# Side-chain swaps in a minibinder against a tail fiber assembly protein

A tyrosine sits on a helix of the target, a tail fiber assembly protein, offering both an aromatic ring and a hydrogen-bonding hydroxyl. The site around it mixes hydrophobic side chains with polar loops.

Target sequence: MMHLKNIVAGNPKTPDQYQLTKKFGVVWLYDEKGKNWYEEQKNFAADTLKVAYDKSNIIVAINKDASKINPEGRSVVELPDITANRRADVSGRWIYDGEREQIIRRVYTPEELRQQVEAKKVKLLEEAETVITPLARAVKLGIVTDEEQQRLVAWEQYSVLVSRVDTSAPDWPEKPASH

Starting binder, 73 residues: MTIEDIKENVKEAEIKHKDKTLFIKKFFKDGKEMVRLELKNKDGKILLKSIMEAASDAFNTIVNYFLVQLAAN

Here is the predicted structure of the unmutated complex.
């Protein structure tokens, strides 16, 4: 199993590498043991998953072809192509546990959970504002239709309810029809 | 020609080194700018191929890998 930890940019180390940097601007990447990312790729098995994870152990890339992974500032580990590993994605909800050598679901702290709820709240309020703003303008100008007035009331009620959602115990109101 | 030149300025290029040629072509697909890379030997056999979004965060690393393979013996 291949595992290149903490890959960073470094200087070319051979005349051929130096020429590639001079001619093309190639950036050389080395793991913490000084192993060259581009040379070590031949040691990966073709049918394994190559998994890149960041300094917080969050999985940021998964591919069977190591050449398609950006390893810079990350670590890359080779794992079996089995269902337990294929279930992971790059949503930020999966981490690499180096102690167990396993992909596991990320466990969020209560504060991180509250921050996620706050972010959703902001997004929903912004969405509601994009619907409300033109409808409210139609009312102010006296050109609102009955349908537009009903839609405005529904979205304003929704926006108020969203603004009141408790980030410690969220209970999301139902979104109005998109019409 | 540098990786930055390829990223910003080049729509189509051939980079020859010894008996290998790296072919680079940008194109649009579904409203996205795409890049195709093909490394061929002197007989025209495709040694490596990759297609990616030009905006991919792996763009520089993939191009670097192809350039390393272009220069390899």
């Amino acid at each position: 199993m291949m595992h290149l930890k903490n890959i960073v940019a470094g200087n070319p180390k051979t005349p051929d590498q130096y020429q590639l940097t001079k001619k093309f601007g190639v950036v050389w990447l080395y793991d913490e043991k000084g192993k060259n990312w581009y040379e070590e790729q031949k040691n990966f098995a073709a049918d394994t998953l190559k998994v890149a994870y960041d300094k917080s152990n969050i999985i940021v890339a998964i591919n069977k072809d190591a050449s398609k992974i950006n390893p810079e500032g990350r670590s890359v580990v080779e794992l079996p192509d089995i269902t337990a590993n294929r279930r992971a994605d790059v949503s930020g909800r999966w981490i690499y546990d180096g102690e167990r050598e396993q992909i596991i679901r990320r466990v969020y702290t209560p504060e991180e959970l509250r921050q996620q709820v706050e972010a959703k709240k902001v997004k929903l309020l912004e969405e509601a504002e994009t619907v409300i703003t033109p409808l409210a303008r139609a009312v102010k100008l006296g050109i609102v239709t009955d349908e537009e007035q009903q839609r405005l009331v529904a979205w304003e009620q929704y926006s108020v309810l969203v603004s009141r959602v408790d980030t410690s115990a969220p209970d999301w109101p139902e979104k109005p029809a998109s019409h | 020609m540098t990786i930055e030149d390829i990223k910003e300025n080049v729509k189509e290029a051939e980079i020859k080194h010894k008996d290998k040629t790296l072919f680079i072509k940008k194109f649009f697909k579904d409203g996205k700018e795409m890049v195709r890379l093909e490394l061929k030997n002197k007989d025209g056999k495709i040694l490596l191929k990759s297609i990616m979004e030009a905006a991919s965060d792996a763009f520089n690393t993939i191009v670097n890998y192809f350039l390393v393979q272009l220069a390899a013996n």

All structures and binding outcomes here are computed rather than measured. Swaps always name binder residues, and each variant is built on and compared with the template, the best design so far.

## 1. I3V/K49S/V68I

Binder I3 shares a backbone hydrogen bond with target F24, K49 has no steady contact, and V68 touches target W28 and Y38. Does I3V/K49S/V68I weaken binding?

Prediction: No, it strengthens it, and this becomes the template. V3 keeps the bond, S49 stays unengaged, and I68 also reaches target V26, while binder T61 gains target Y38. Fuller hydrophobic packing may help, but no swap is isolated.

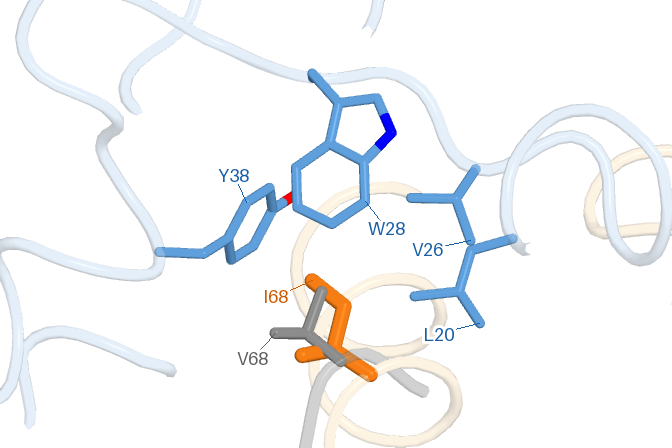
V68I (old side chain gray, new orange) with target L20, V26, W28 and Y38 in blue. Here and below, any dashes link polar atoms that lie close in one sampled model; some don't hold up in repeat predictions, and the text doesn't count them.

## 2. T2K/I15Y

Binder T2, in a loop, and I15, on strand 1, both touch target F24. Can T2K/I15Y out-bind the template?

Prediction: No, it falls short. K2 still meets F24, but Y15 loses contact. Tyrosine may fit poorly there, though either swap could be responsible.

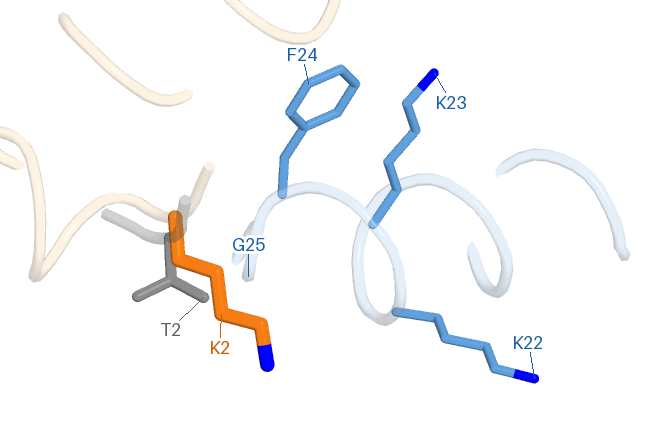
T2K with target K22, K23, F24 and G25.

## 3. N64A

On binder helix 2, N64 lies against target V26 and Y38, hydrogen-bonding to Y38 and the V27 backbone. Does the binder attach better after N64A?

Prediction: Yes, it attaches better, and the swap is kept. A64 retains the packing without those bonds, while binder T61 loses a hydrogen bond to target N70 and binder I68 leaves V26. This spot probably suits a small side chain better than a bulkier amide.

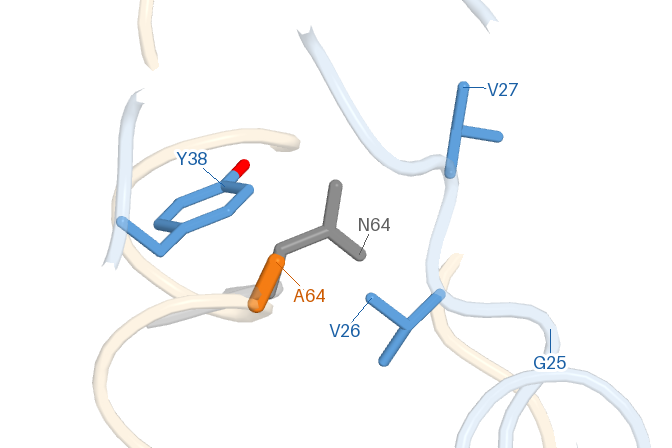
N64A with target G25, V26, V27 and Y38.

## 4. I68V

Binder I68 rests on target W28 and Y38. Does I68V weaken binding?

Prediction: No, binding looks unaffected. V68 touches both rings, with some contacts shifting elsewhere, so isoleucine's extra carbon seems dispensable.

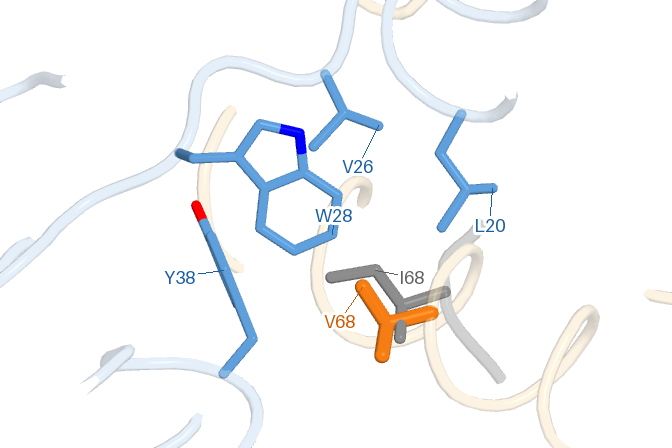
I68V with target L20, V26, W28 and Y38.

## 5. V3I/M52F

Binder V3, on helix 1, bonds to the backbone of target F24, while M52, on strand 4, has no lasting contact. Can V3I/M52F out-bind the template?

Prediction: Yes, it can, and it becomes the template. I3 adds contact with target V26, while F52 stays off the target. Binder I51 gains a backbone bond to target K68, binder A58 gains target K68 and I69, and binder L67 leaves V26. Better packing at the interface or within the binder could explain the gain.

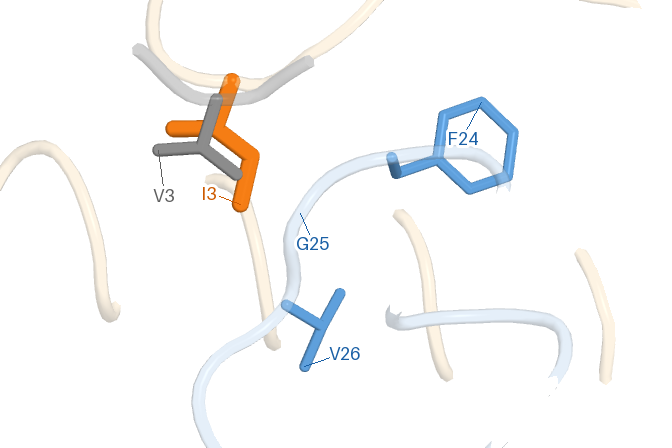
V3I with target F24, G25 and V26.

## 6. A58H

Binder A58, on helix 2, nestles against target K68, I69 and N70. Is attachment better after A58H?

Prediction: No, it is about as before. H58 keeps these neighbors and hydrogen-bonds to the K68 backbone, perhaps only repaying the cost of shedding water.

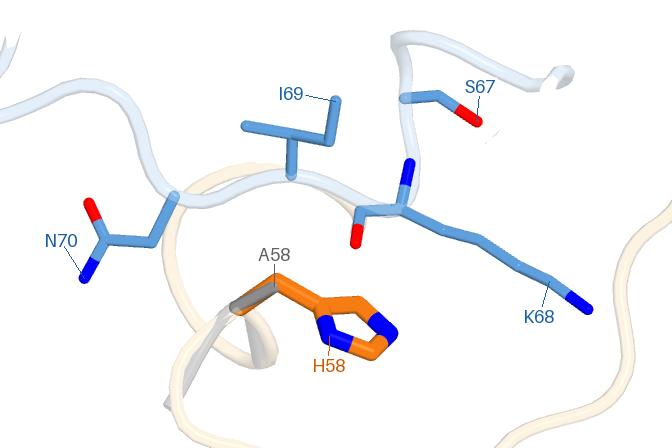
A58H with target S67, K68, I69 and N70.

## 7. T61V/Y65Q

On binder helix 2, T61 touches target Y38 and P71, and Y65 touches target Y38, Q41 and S67. Does T61V/Y65Q weaken binding?

Prediction: No, it looks unchanged. V61, shaped much like threonine, keeps both partners, while Q65 keeps only Y38. Neither threonine's hydroxyl nor the binder's tyrosine ring appears essential.

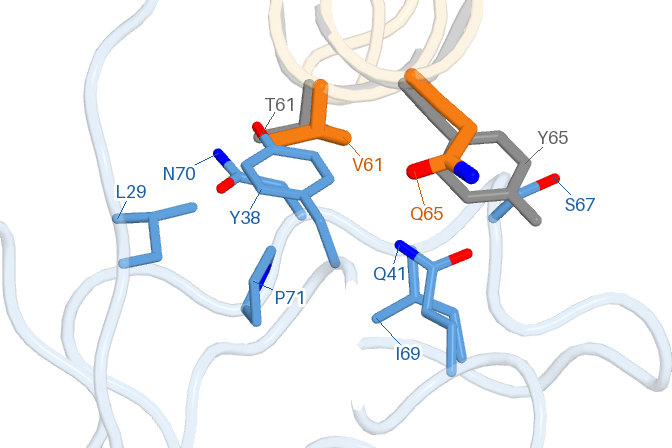
T61V/Y65Q with target L29, Y38, Q41, S67, I69, N70 and P71.

## 8. K18G/A64N/I68V

Binder K18 lies in a loop without steady contact, A64 meets target V26 and Y38, and I68 meets target W28 and Y38. Can K18G/A64N/I68V out-bind the template?

Prediction: No, it falls short. Packing partners persist, N64 regains its hydrogen bond to Y38, and binder L67 regains V26. Variants 3 and 4 point to asparagine as the likely cause, though glycine could also loosen the loop.

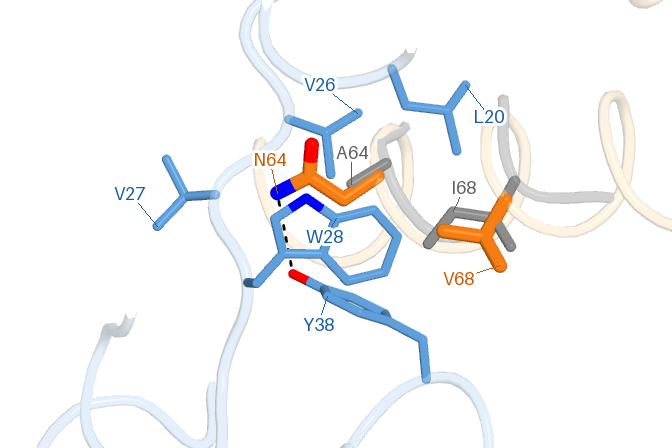
A64N/I68V with target L20, V26, V27, W28 and Y38.

## 9. E8H/I51T

Binder E8, on helix 1, has no regular target partner, and I51, on strand 4, makes a backbone bond to target K68. Does the binder attach better after E8H/I51T?

Prediction: No, about as before. H8 stays unengaged and T51 keeps the bond, which presumably needs no particular side chain.

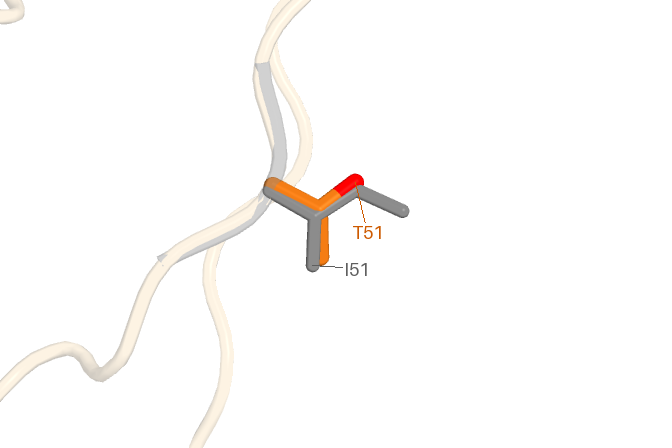
I51T, with no target residue close enough to draw.

## 10. E8H/N41D

Neither E8 nor loop residue N41 of the binder steadily touches the target. Does E8H/N41D weaken binding?

Prediction: No, binding looks unaffected. Neither replacement engages the target, which probably explains why the altered charges matter little.

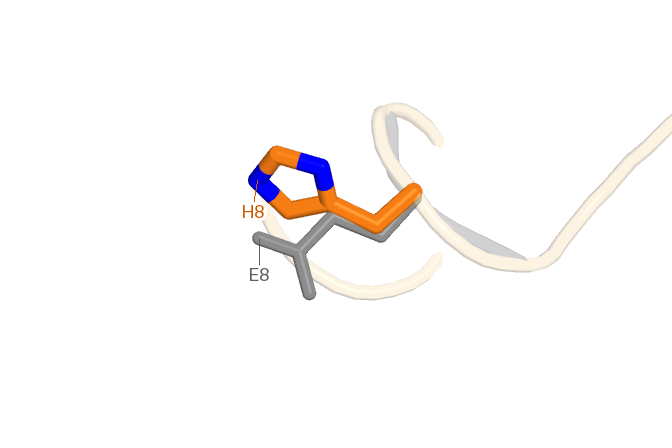
E8H, with no target residue near enough to show.

## 11. L67I

Binder L67, on helix 2, leans on target F24. Can L67I out-bind the template?

Prediction: No, it ties. I67 also touches F24, suggesting that either branched hydrophobic shape serves.

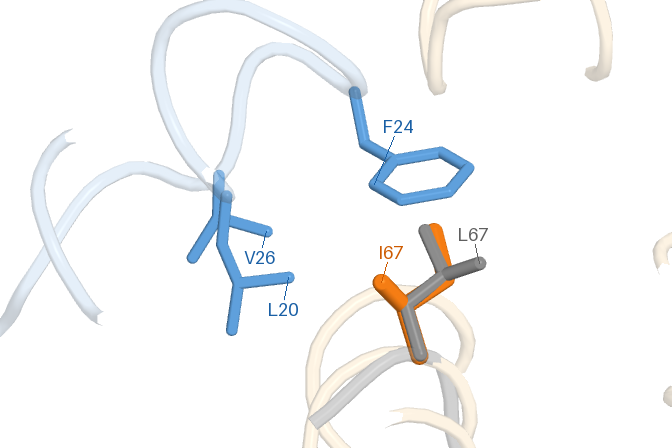
L67I with target L20, F24 and V26.

## 12. Y65Q

Binder Y65 lies across target Y38, Q41 and S67. Does Y65Q alone improve attachment?

Prediction: No, it stays about the same. Q65 trades that packing for a hydrogen bond to Q41. The bond may compensate, or this position may contribute little.

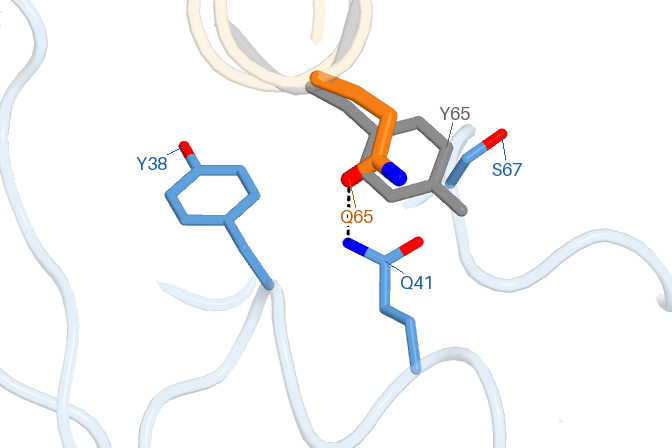
Y65Q with target Y38, Q41 and S67.

## 13. I51V/D57K/A64L

Binder I51 and loop residue D57 make backbone bonds to target K68 and N70, respectively. D57 also forms a salt bridge with target R74, and binder A64 touches target V26 and Y38. Does I51V/D57K/A64L weaken binding?

Prediction: Yes, by a large margin. The modelled complex is too uncertain to read contacts from. Leucine may crowd position 64 and lysine may repel R74, but the swaps cannot be separated.

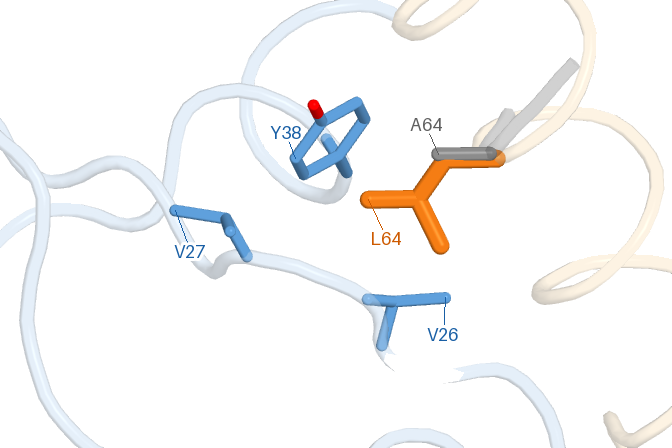
A64L with target V26, V27 and Y38.

## 14. A64S

Binder A64 sets its methyl group against target V26 and Y38. Can A64S out-bind the template?

Prediction: No, it ties. S64 keeps both contacts, suggesting that small size matters more here than lack of polarity.

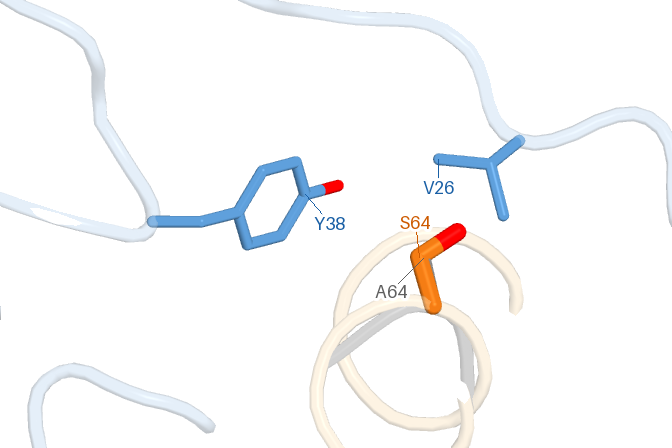
A64S with target V26 and Y38.

## 15. E8K/S49K/I68V

Binder E8 and S49, the latter on strand 4, lack stable contacts, while I68 touches target W28 and Y38. Does the binder attach better after E8K/S49K/I68V?

Prediction: No, about as before. The lysines stay unengaged and V68 keeps both rings, though binder A58 loses target K68. Undoing two of variant 1's swaps has no clear cost here, so the contacts leave that earlier gain unexplained.

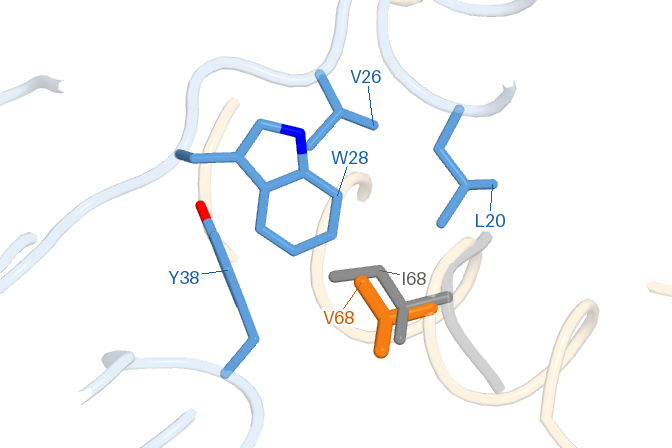
I68V with target L20, V26, W28 and Y38.

## 16. I51T

Binder I51 holds target K68 through a backbone hydrogen bond. Does I51T alone weaken binding?

Prediction: No, binding looks unaffected. T51 preserves the bond, as expected of a main-chain interaction.

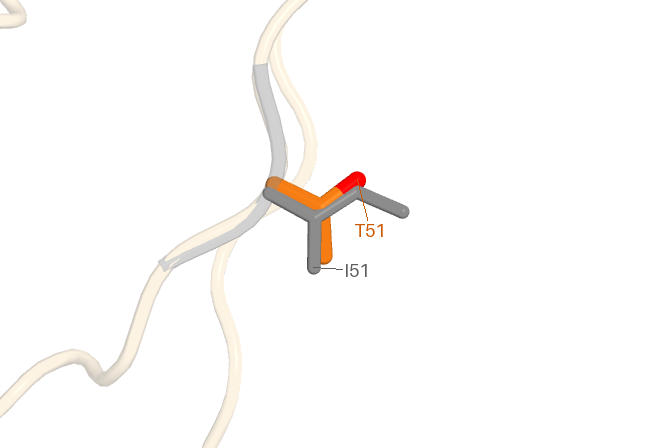
I51T, with no target residue within drawing range.

## 17. I51E/D57T

Binder I51 bonds to target K68, while binder D57 bonds to target N70 and pairs with target R74. Can I51E/D57T out-bind the template?

Prediction: No, it ties. Both backbone bonds survive, but the salt bridge disappears. It probably adds little, unless E51 offsets its loss.

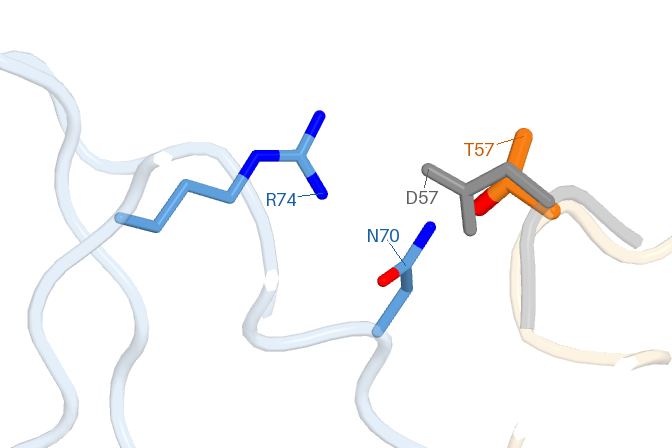
D57T with target N70 and R74.

## What this target wants from a binder

The best design is variant 5, which carries K49S/M52F/N64A/V68I and is predicted to bind far better than the start, with a confidently modelled interface.

Final sequence: MTIEDIKENVKEAEIKHKDKTLFIKKFFKDGKEMVRLELKNKDGKILLSSIFEAASDAFNTIVAYFLIQLAAN

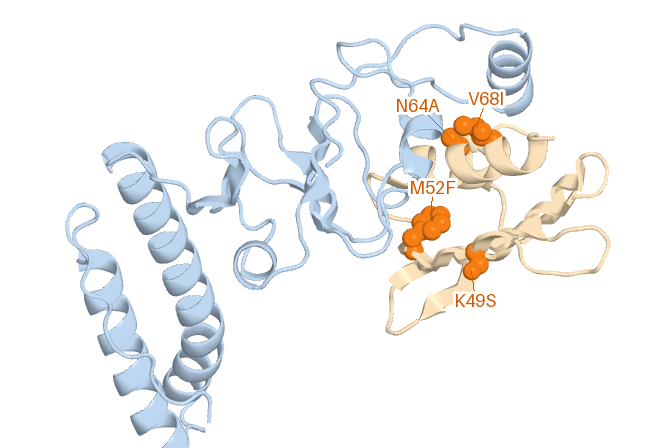
The final complex, with the target pale blue, the binder pale orange, and side chains that differ from the start as orange spheres.

Binder helix 2 carries most of the modelled interface. The predictions most clearly favor a small residue, alanine or serine, at position 64 against target V26 and Y38. Branched hydrophobic residues suit its neighbors: isoleucine or valine at 68 against target W28 and Y38, and leucine or isoleucine at 67 against target F24. Binder T2, I3 and I15 also gather around F24, and the favored pairing of I3 with F52 is worth keeping.

Binder positions 51 and 57 supply backbone hydrogen bonds and tolerate some side-chain change. Position 58 accepts alanine or histidine, 61 threonine or valine, and 65 tyrosine or glutamine.

The predictions disfavor asparagine at 64, the T2K/I15Y pair and especially I51V/D57K/A64L. They suggest avoiding bulk at 64 and possibly positive charge facing target R74, and valuing close fit above extra hydrogen bonds.